Researcher: The target is a cupin type-2 domain-containing protein from Pseudomonadota.

Target sequence: MKLAAGGKIPPHTHPDERVTTVLSGTLFVGFGATFDETGMVSIPTGAVYVAPAQTPHYVWAKDGAVSYQEMGIGPTGTSFIPAKSPP

Starting antibody Fv, each chain numbered sequentially: VH: EVKLEESGGGLVQPGGSMKLSCAASGFTFSLYPMDWVRQSPEKGLEWVAEIQPEAFSYAIHYAESVKGRFTVSRDDSKSSVYLQMNSLRAEDTGIYYCSGTTLQYWGQGTLVTVSA VL: QVVLTQSPGIMSASPGEKVTITCSASSSVGNIYWFQQKPGTSPKLWIYSVSNLMSGVPARFRGSGSGTSYSLTISRMEAEDAATYYCQQNYPYPWTFGGGTKLEIK

Co-folded model of the target and the binder:
């Protein structure tokens, strides 16, 4: 998977636990139902983060393009959290 | 203001084909999944298909009843999602809704009637 | 695929009554949405992820449940709540809807 420089994935969940390994660049990750650029955690190349099942999270390629691998037991899917205002 | 507007419905014979379109505005279309849902008096609400955004590799899922006959697609440059329907059957008759952002936003629907 | 059975199919309630609509799944589901639909209009997402009210939904509405058993509750029925309510599961694929519960005001 790749995310272009400045790219974002809005708050979403997966039914299964997802383990993400950053292959190049730095991925910024936040947890919660609202995208909040403050306090996101940087995940550098070679590091991993875990999104537990049904846990709202969001990501950002703040410092340039990022490639990563996402894995889980499955079956998986992606459901986006409703926004109070149109994004 | 979010708007979803379906088009392309009408009368078609069994075995025929039809392509539905949905134009979206008022949100960043390319970041979100889009779904097709249909409604009929006989079957109620029935989910038909979903296409995920580019960030999820445009992953596609279909209801079993339409698999192999329907193809969902999107064009992010036009903020549009499409449903190509082939080999249409009488049971495909209904109002087809375009829905966005994991079923948060809905259009007004377009009527598809499959009848001899 | 998961079958969602709603009960009752039709019900009436007087203003101020508590209303409970149930949604029973044929196997465990991970994510339940509720939709409100009034005649001549599209469905509206009313409650997402079991218990979270959409913006603008009155606080008298409540969603609850887990596993195979889910409910939508209105603490005090109001005339504007008359509508058809659908439950929907969006895990696992394929996604399915319940048959609907038509709620009428007495």
């Amino acid at each position: 998977m790749k995310l272009a420089a400045g790219g974002k994935i809005p708050p979403h969940t997966h039914p299964d636990e997802r383990v993400t390994t950053v292959l190049s660049g730095t991925l910024f990750v936040g947890f919660g139902a609202t995208f909040d650029e403050t306090g996101m955690v940087s995940i550098p190349t070679g590091a991993v983060y875990v999104a537990p099942a049904q846990t709202p999270h969001y990501v950002w390629a703040k410092d340039g393009a990022v490639s990563y691998q996402e894995m889980g037991i499955g079956p998986t899917g992606t459901s986006f959290i409703p926004a109070k205002s149109p994004p | 203001e979010v708007k979803l507007e379906e088009s392309g419905g009408g009368l078609v014979q069994p075995g025929g084909s039809m392509k539905l379109s949905c134009a979206a505005s008022g949100f960043t279309f390319s970041l979100y999944p889009m779904d097709w849902v249909r409604q009929s008096p006989e079957k109620g609400l029935e989910w038909v298909a979903e296409i995920q955004p580019e960030a999820f590799s445009y992953a596609i899922h279909y209801a079993e009843s339409v698999k192999g006959r329907f193809t969902v697609s999107r064009d992010d440059s036009k903020s549009s999602v499409y449903l190509q329907m082939n080999s249409l059957r009488a049971e495909d008759t209904g109002i087809y809704y375009c829905s966005g952002t994991t079923l948060q936003y809905w259009g007004q629907g377009t009527l598809v009637t499959v009848s001899a | 695929q998961v079958v969602l059975t709603q009960s009752p199919g039709i019900m009436s309630a007087s203003p101020g009554e508590k209303v409970t609509i149930t949604c029973s799944a044929s196997s465990s589901v991970g994510n339940i949405y509720w939709f409100q639909q009034k005649p001549g209009t599209s469905p509206k997402l009313w409650i997402y992820s079991v218990s979270n009210l959409m913006s603008g939904v009155p606080a008298r509405f409540r969603g609850s449940g887990s596993g195979t058993s889910y409910s939508l509750t209105i603490s005090r029925m109001e005339a504007e709540d008359a509508a058809t309510y659908y439950c929907q599961q969006n895990y696992p694929y394929p996604w399915t809807f319940g048959g609907g519960t038509k709620l009428e005001i007495k």

Modeller: All structures and binding effects here are model predictions, not measurements.

Researcher: Do the heavy-chain (HC) swaps Phe56Met and Gln104Trp compromise recognition of the target?

Modeller: Yes, predicted recognition suffers. HC Phe56, in CDR-H2, rests against target Ile9, His12, His14, Thr78 and Phe80, a patch that flexible methionine only grazes. In CDR-H3, HC Trp104 reaches target Ile81 but gives up glutamine's hydrogen bond to the target Ala83 backbone. The starting design remains the parent.

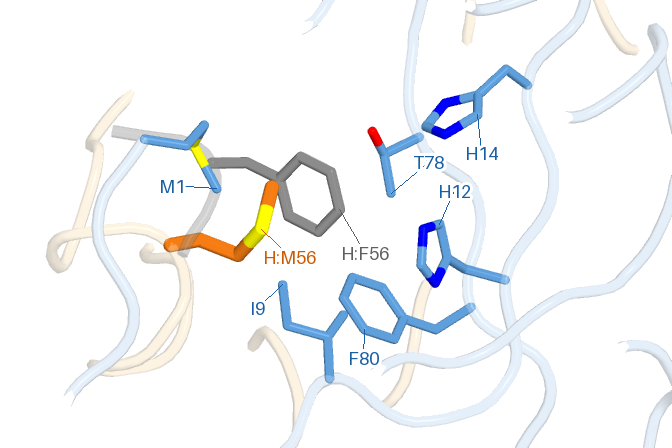
HC Phe56Met, with the old side chain gray, the new one orange, and target residues including Ile9, His12, His14 and Phe80 blue. The close-ups each come from a single predicted structure, whose polar contacts are dashed; the text follows the consensus of the predictions, so the two can differ.

Researcher: Do HC Ala55Val and Thr102Ile tighten or loosen the complex?

Modeller: Neither; modelled binding is about the same, so the parent stays. The pose shifts, taking HC Val55 from target Ile9 to Leu3, Ala4 and Gly7. HC Ile102, in CDR-H3, lacks threonine's hydrogen bond to the target Phe80 backbone, but new bonds elsewhere may compensate.

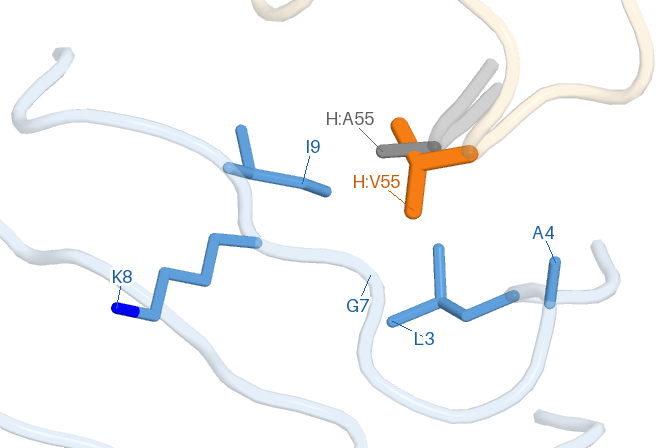
HC Ala55Val near target Leu3, Ala4, Gly7 and Ile9, with the old binder overlaid on the new pose.

Researcher: Would HC Pro53Phe with Phe56Met hurt the binder's grip?

Modeller: Yes, predicted binding weakens. In a shifted pose, HC Phe53 gains target Ile9, Pro10 and Phe80, while HC Met56 holds only target Met1. Both variants with this methionine fare worse, suggesting the ring matters, though neither isolates it.

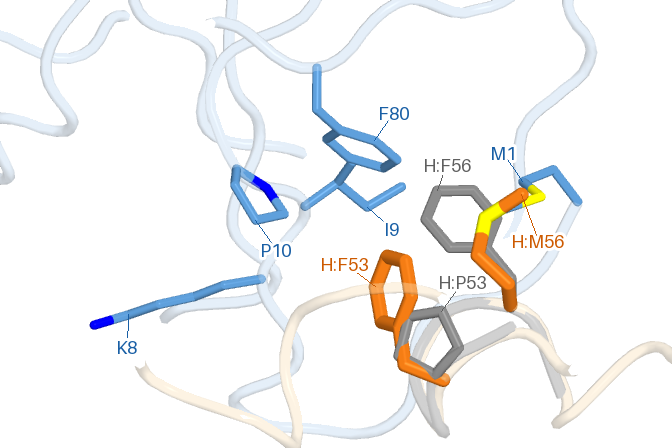
HC Pro53Phe and Phe56Met near target Met1, Ile9, Pro10 and Phe80, with the old binder overlaid on the new pose.

Researcher: Is binding lost with the light-chain (LC) swap Asn90His?

Modeller: No, predicted binding improves. In CDR-L3, asparagine only brushes target Ser79, whereas histidine hydrogen-bonds to it, probably thanks to its longer reach. That appears to outweigh a lost bond between LC Gly30 and target Gln54. This variant becomes the parent.

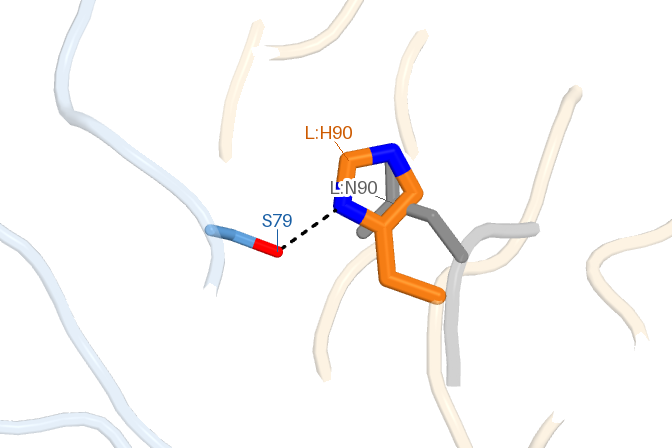
LC Asn90His beside target Ser79.

Researcher: Do HC Thr102Glu and LC Ser55Arg compromise recognition?

Modeller: Yes, severely, in the prediction. HC Glu102 loses threonine's contact with target Ser79 and its bond to the target Phe80 backbone, and the pose moves. A long, charged side chain may fit poorly beside that ring. LC Arg55, in CDR-L2, gains only a glancing contact with target Lys84.

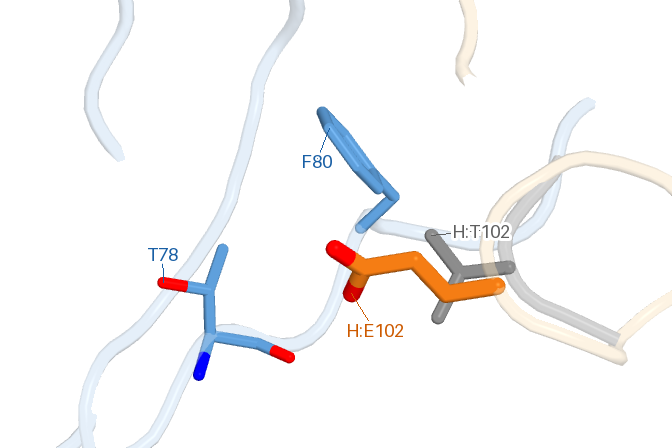
HC Thr102Glu near target Thr78 and Phe80, with the old binder overlaid on the new pose.

Researcher: Do HC Gly26Pro and Tyr32Asp, both in CDR-H1, tighten or loosen the complex?

Modeller: They loosen the modelled complex greatly. HC Tyr32 lies against target Pro10, Phe80 and Pro87, nonpolar rings that suit an aromatic partner. Small, charged aspartate holds none of them. HC Pro26 also loses glycine's faint contact with target Pro86.

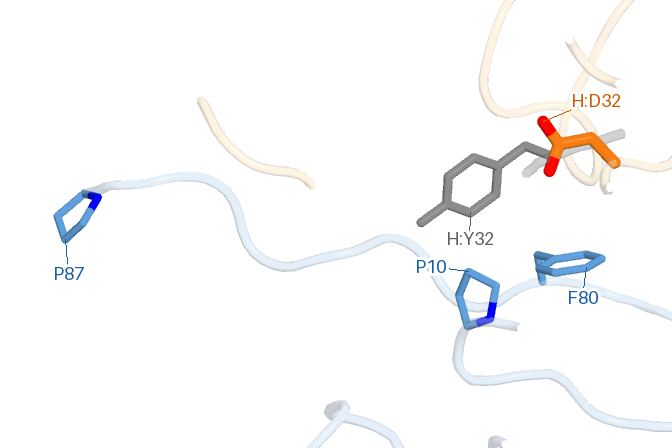
HC Tyr32Asp with target Pro10, Phe80 and Pro87.

Researcher: Would LC Gly30Asn with Pro92Val hurt the grip?

Modeller: No, it is predicted to improve it. In CDR-L1, LC Asn30 supplies an amide that hydrogen-bonds to target Gln54 and the target Pro15 backbone, and neighbouring LC Asn31 now bonds to that glutamine too. LC Val92 keeps proline's contact with target Pro75. The new bonds plausibly help, though the swaps aren't separated. Both carry forward.

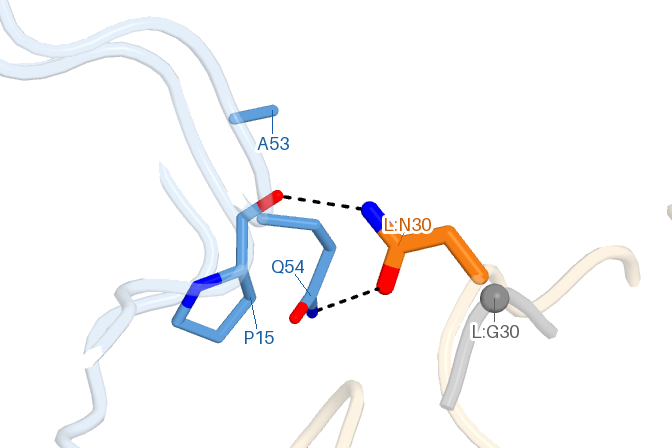
LC Gly30Asn with target Pro15, Ala53 and Gln54.

Researcher: Is binding lost with HC Thr28Arg and LC Asn31Asp?

Modeller: No, predicted binding is roughly preserved. HC Arg28, in CDR-H1, trades hydrogen bonds with the target Pro87 backbone for packing against that residue. LC Asp31 still touches target Gln54 without bonding to it. The parent is unchanged.

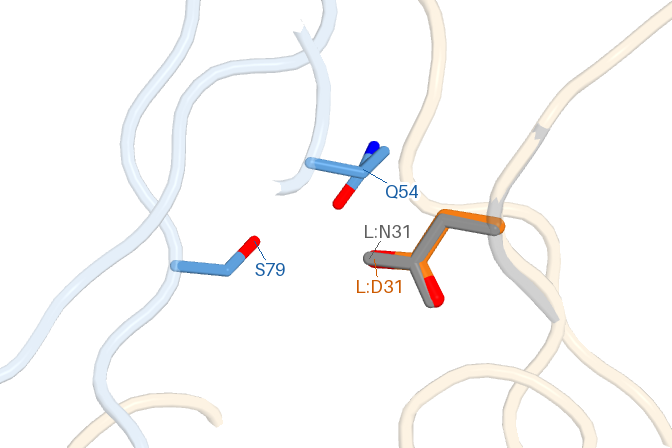
LC Asn31Asp near target Gln54 and Ser79.

Researcher: Do HC Ala55Leu and LC Val92Ala compromise recognition?

Modeller: Yes, modelled recognition declines. HC Leu55 adds target Leu3, but HC Phe56 loses target Ile9 and HC Gln52 loses its bond to the target Thr78 backbone. Leucine's bulk may unsettle CDR-H2. LC Ala92 still contacts target Pro75.

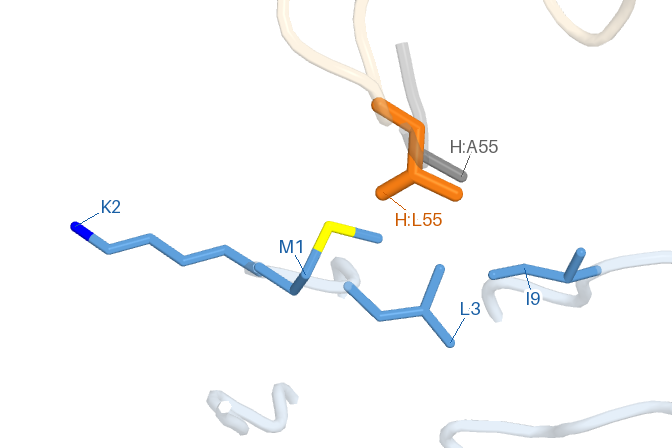
HC Ala55Leu near target Met1, Leu3 and Ile9.

Researcher: Do HC Thr28Ala and Gln104Asn tighten or loosen the complex?

Modeller: They loosen it in the model. HC Ala28 loses the hydrogen bonds to target Pro87. HC Asn104 still meets target Pro82 but, one carbon shorter than glutamine, no longer bonds to the target Ala83 backbone. Contacts also slip in CDR-H2 and CDR-L1, so the cost may be spread out.

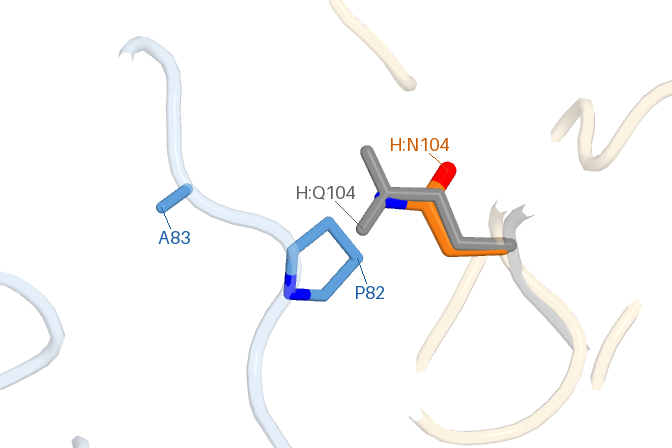
HC Gln104Asn with target Pro82 and Ala83.

Researcher: Would HC Tyr32Leu with LC Tyr48Thr hurt the grip?

Modeller: Yes, predicted binding weakens sharply. HC Leu32 keeps target Phe80 but loses Pro10 and Pro87, so being hydrophobic seems insufficient without the ring's breadth. LC Thr48, in the framework, still touches target Pro82, though with a smaller side chain.

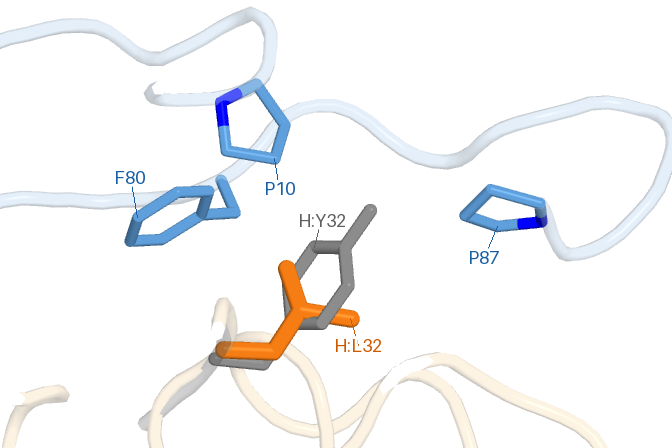
HC Tyr32Leu with target Pro10, Phe80 and Pro87.

Researcher: Is binding lost with LC Tyr93Pro?

Modeller: Yes, predicted binding declines. This CDR-L3 tyrosine lies against target Gly77, whose lack of a side chain lets a flat ring approach closely. Proline only skims it. The CDR-L1 hydrogen bonds to target Pro15 and Gln54 also disappear, perhaps because proline reshapes the adjacent loops.

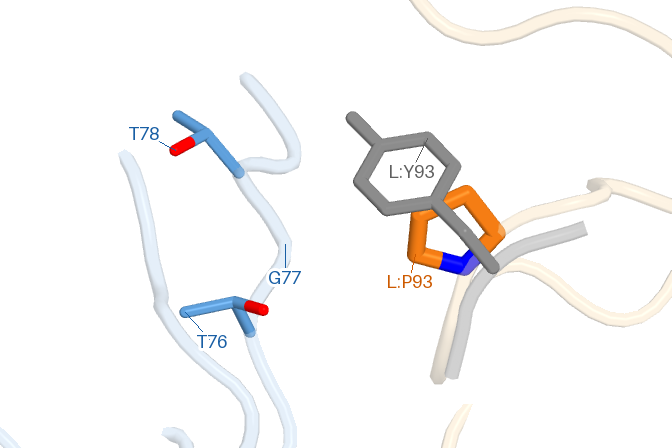
LC Tyr93Pro with target Thr76, Gly77 and Thr78.

Researcher: Do HC Gly26Leu and LC Tyr33Glu compromise recognition?

Modeller: Yes, predicted recognition is poorer. HC Leu26 grazes target Pro86 just as glycine does. LC Glu33 loses tyrosine's light contacts with target Ser79 and Phe80, and LC Asn31 stops bonding to target Gln54. These small changes explain little, though a charge near the target phenylalanine may be unwelcome.

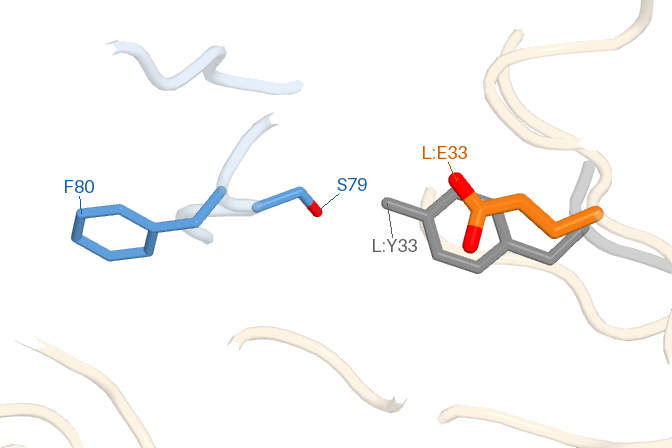
LC Tyr33Glu near target Ser79 and Phe80.

Researcher: Do HC Gly26His and Tyr32Gln tighten or loosen the complex?

Modeller: They loosen the modelled complex greatly. Neither new residue keeps a steady target contact, leaving target Pro10, Phe80 and Pro87 without their tyrosine partner. Neutral glutamine shows the same pattern as aspartate, which points to the missing ring more than to charge.

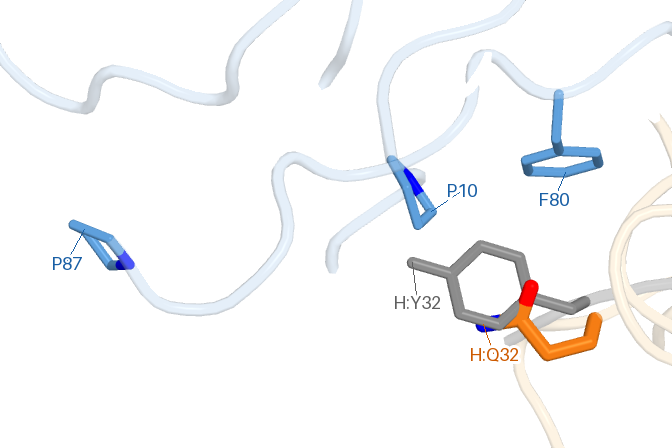
HC Tyr32Gln with target Pro10, Phe80 and Pro87.

Researcher: Would HC Gln52Met with LC Val92Gly hurt the grip?

Modeller: No, predicted binding holds about steady, and the parent stays. HC Met52 replaces a hydrogen bond to the target Thr78 backbone with packing, while LC Gly92 almost leaves target Pro75. New contacts from LC Asn31 and His90 to target Ser79 may offset the losses.

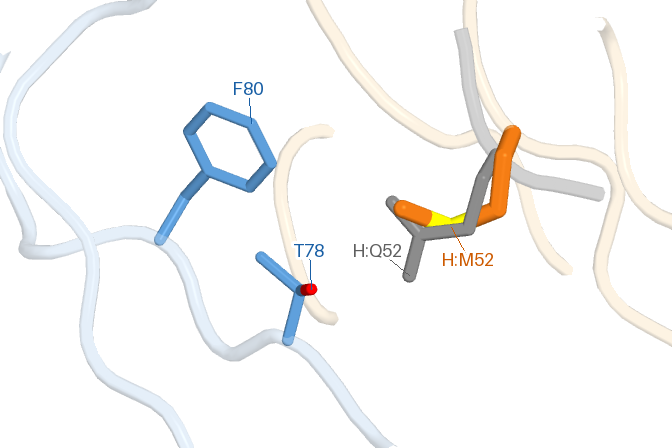
HC Gln52Met with target Thr78 and Phe80.

Researcher: Is binding lost with LC Asn31Asp and Trp95Tyr?

Modeller: No, predicted binding is gained, and this variant becomes the parent. The contacts don't explain why. LC Asp31 loses the bond to target Gln54, LC Asn30 loses both its bonds, and LC Tyr95, in CDR-L3, brushes target Gly77 as tryptophan does. The aspartate appeared earlier without a gain, but with a different partner swap, so neither change can take the credit.

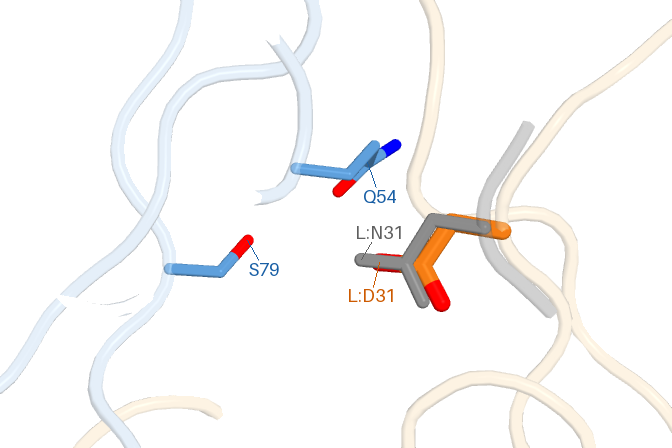
LC Asn31Asp near target Gln54 and Ser79.

Researcher: Which design is best overall?

Modeller: That last variant, predicted to bind far better than the start, with a confidently modelled interface. It carries LC Gly30Asn, Asn31Asp, Asn90His, Pro92Val and Trp95Tyr.

Final sequence: VH: EVKLEESGGGLVQPGGSMKLSCAASGFTFSLYPMDWVRQSPEKGLEWVAEIQPEAFSYAIHYAESVKGRFTVSRDDSKSSVYLQMNSLRAEDTGIYYCSGTTLQYWGQGTLVTVSA VL: QVVLTQSPGIMSASPGEKVTITCSASSSVNDIYWFQQKPGTSPKLWIYSVSNLMSGVPARFRGSGSGTSYSLTISRMEAEDAATYYCQQHYVYPYTFGGGTKLEIK

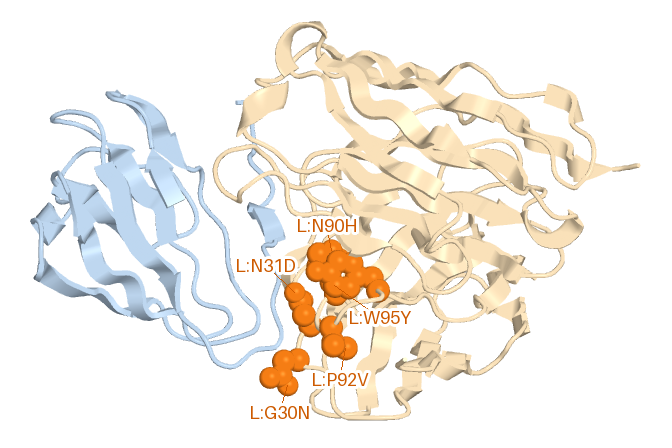
The final complex, with the target pale blue, the binder pale orange and the changed side chains as orange spheres.

Researcher: What does this target want from a binder?

Modeller: The predictions favor aromatic rings around target Phe80: HC Tyr32, which also spans target Pro10 and Pro87, and HC Phe56, which covers target Ile9, His12 and His14. LC tyrosines extend the interface, with Tyr48 on target Pro82, Tyr91 on target Pro15 and Pro75, and Tyr93 on target Thr76 and Gly77.

They also favor polar partners along target Thr78 to Phe80, notably LC His90 for the serine and HC Thr102 for the backbone, although HC positions 52 and 102 accept nonpolar replacements in paired swaps. HC Gln104 is worth keeping against target Pro82, while the CDR-L1 bonds to target Gln54 appear dispensable.

They argue against removing the rings at HC 32, HC 56 or LC 93 and, more tentatively, against leucine at HC 55 or acidic side chains near target Phe80.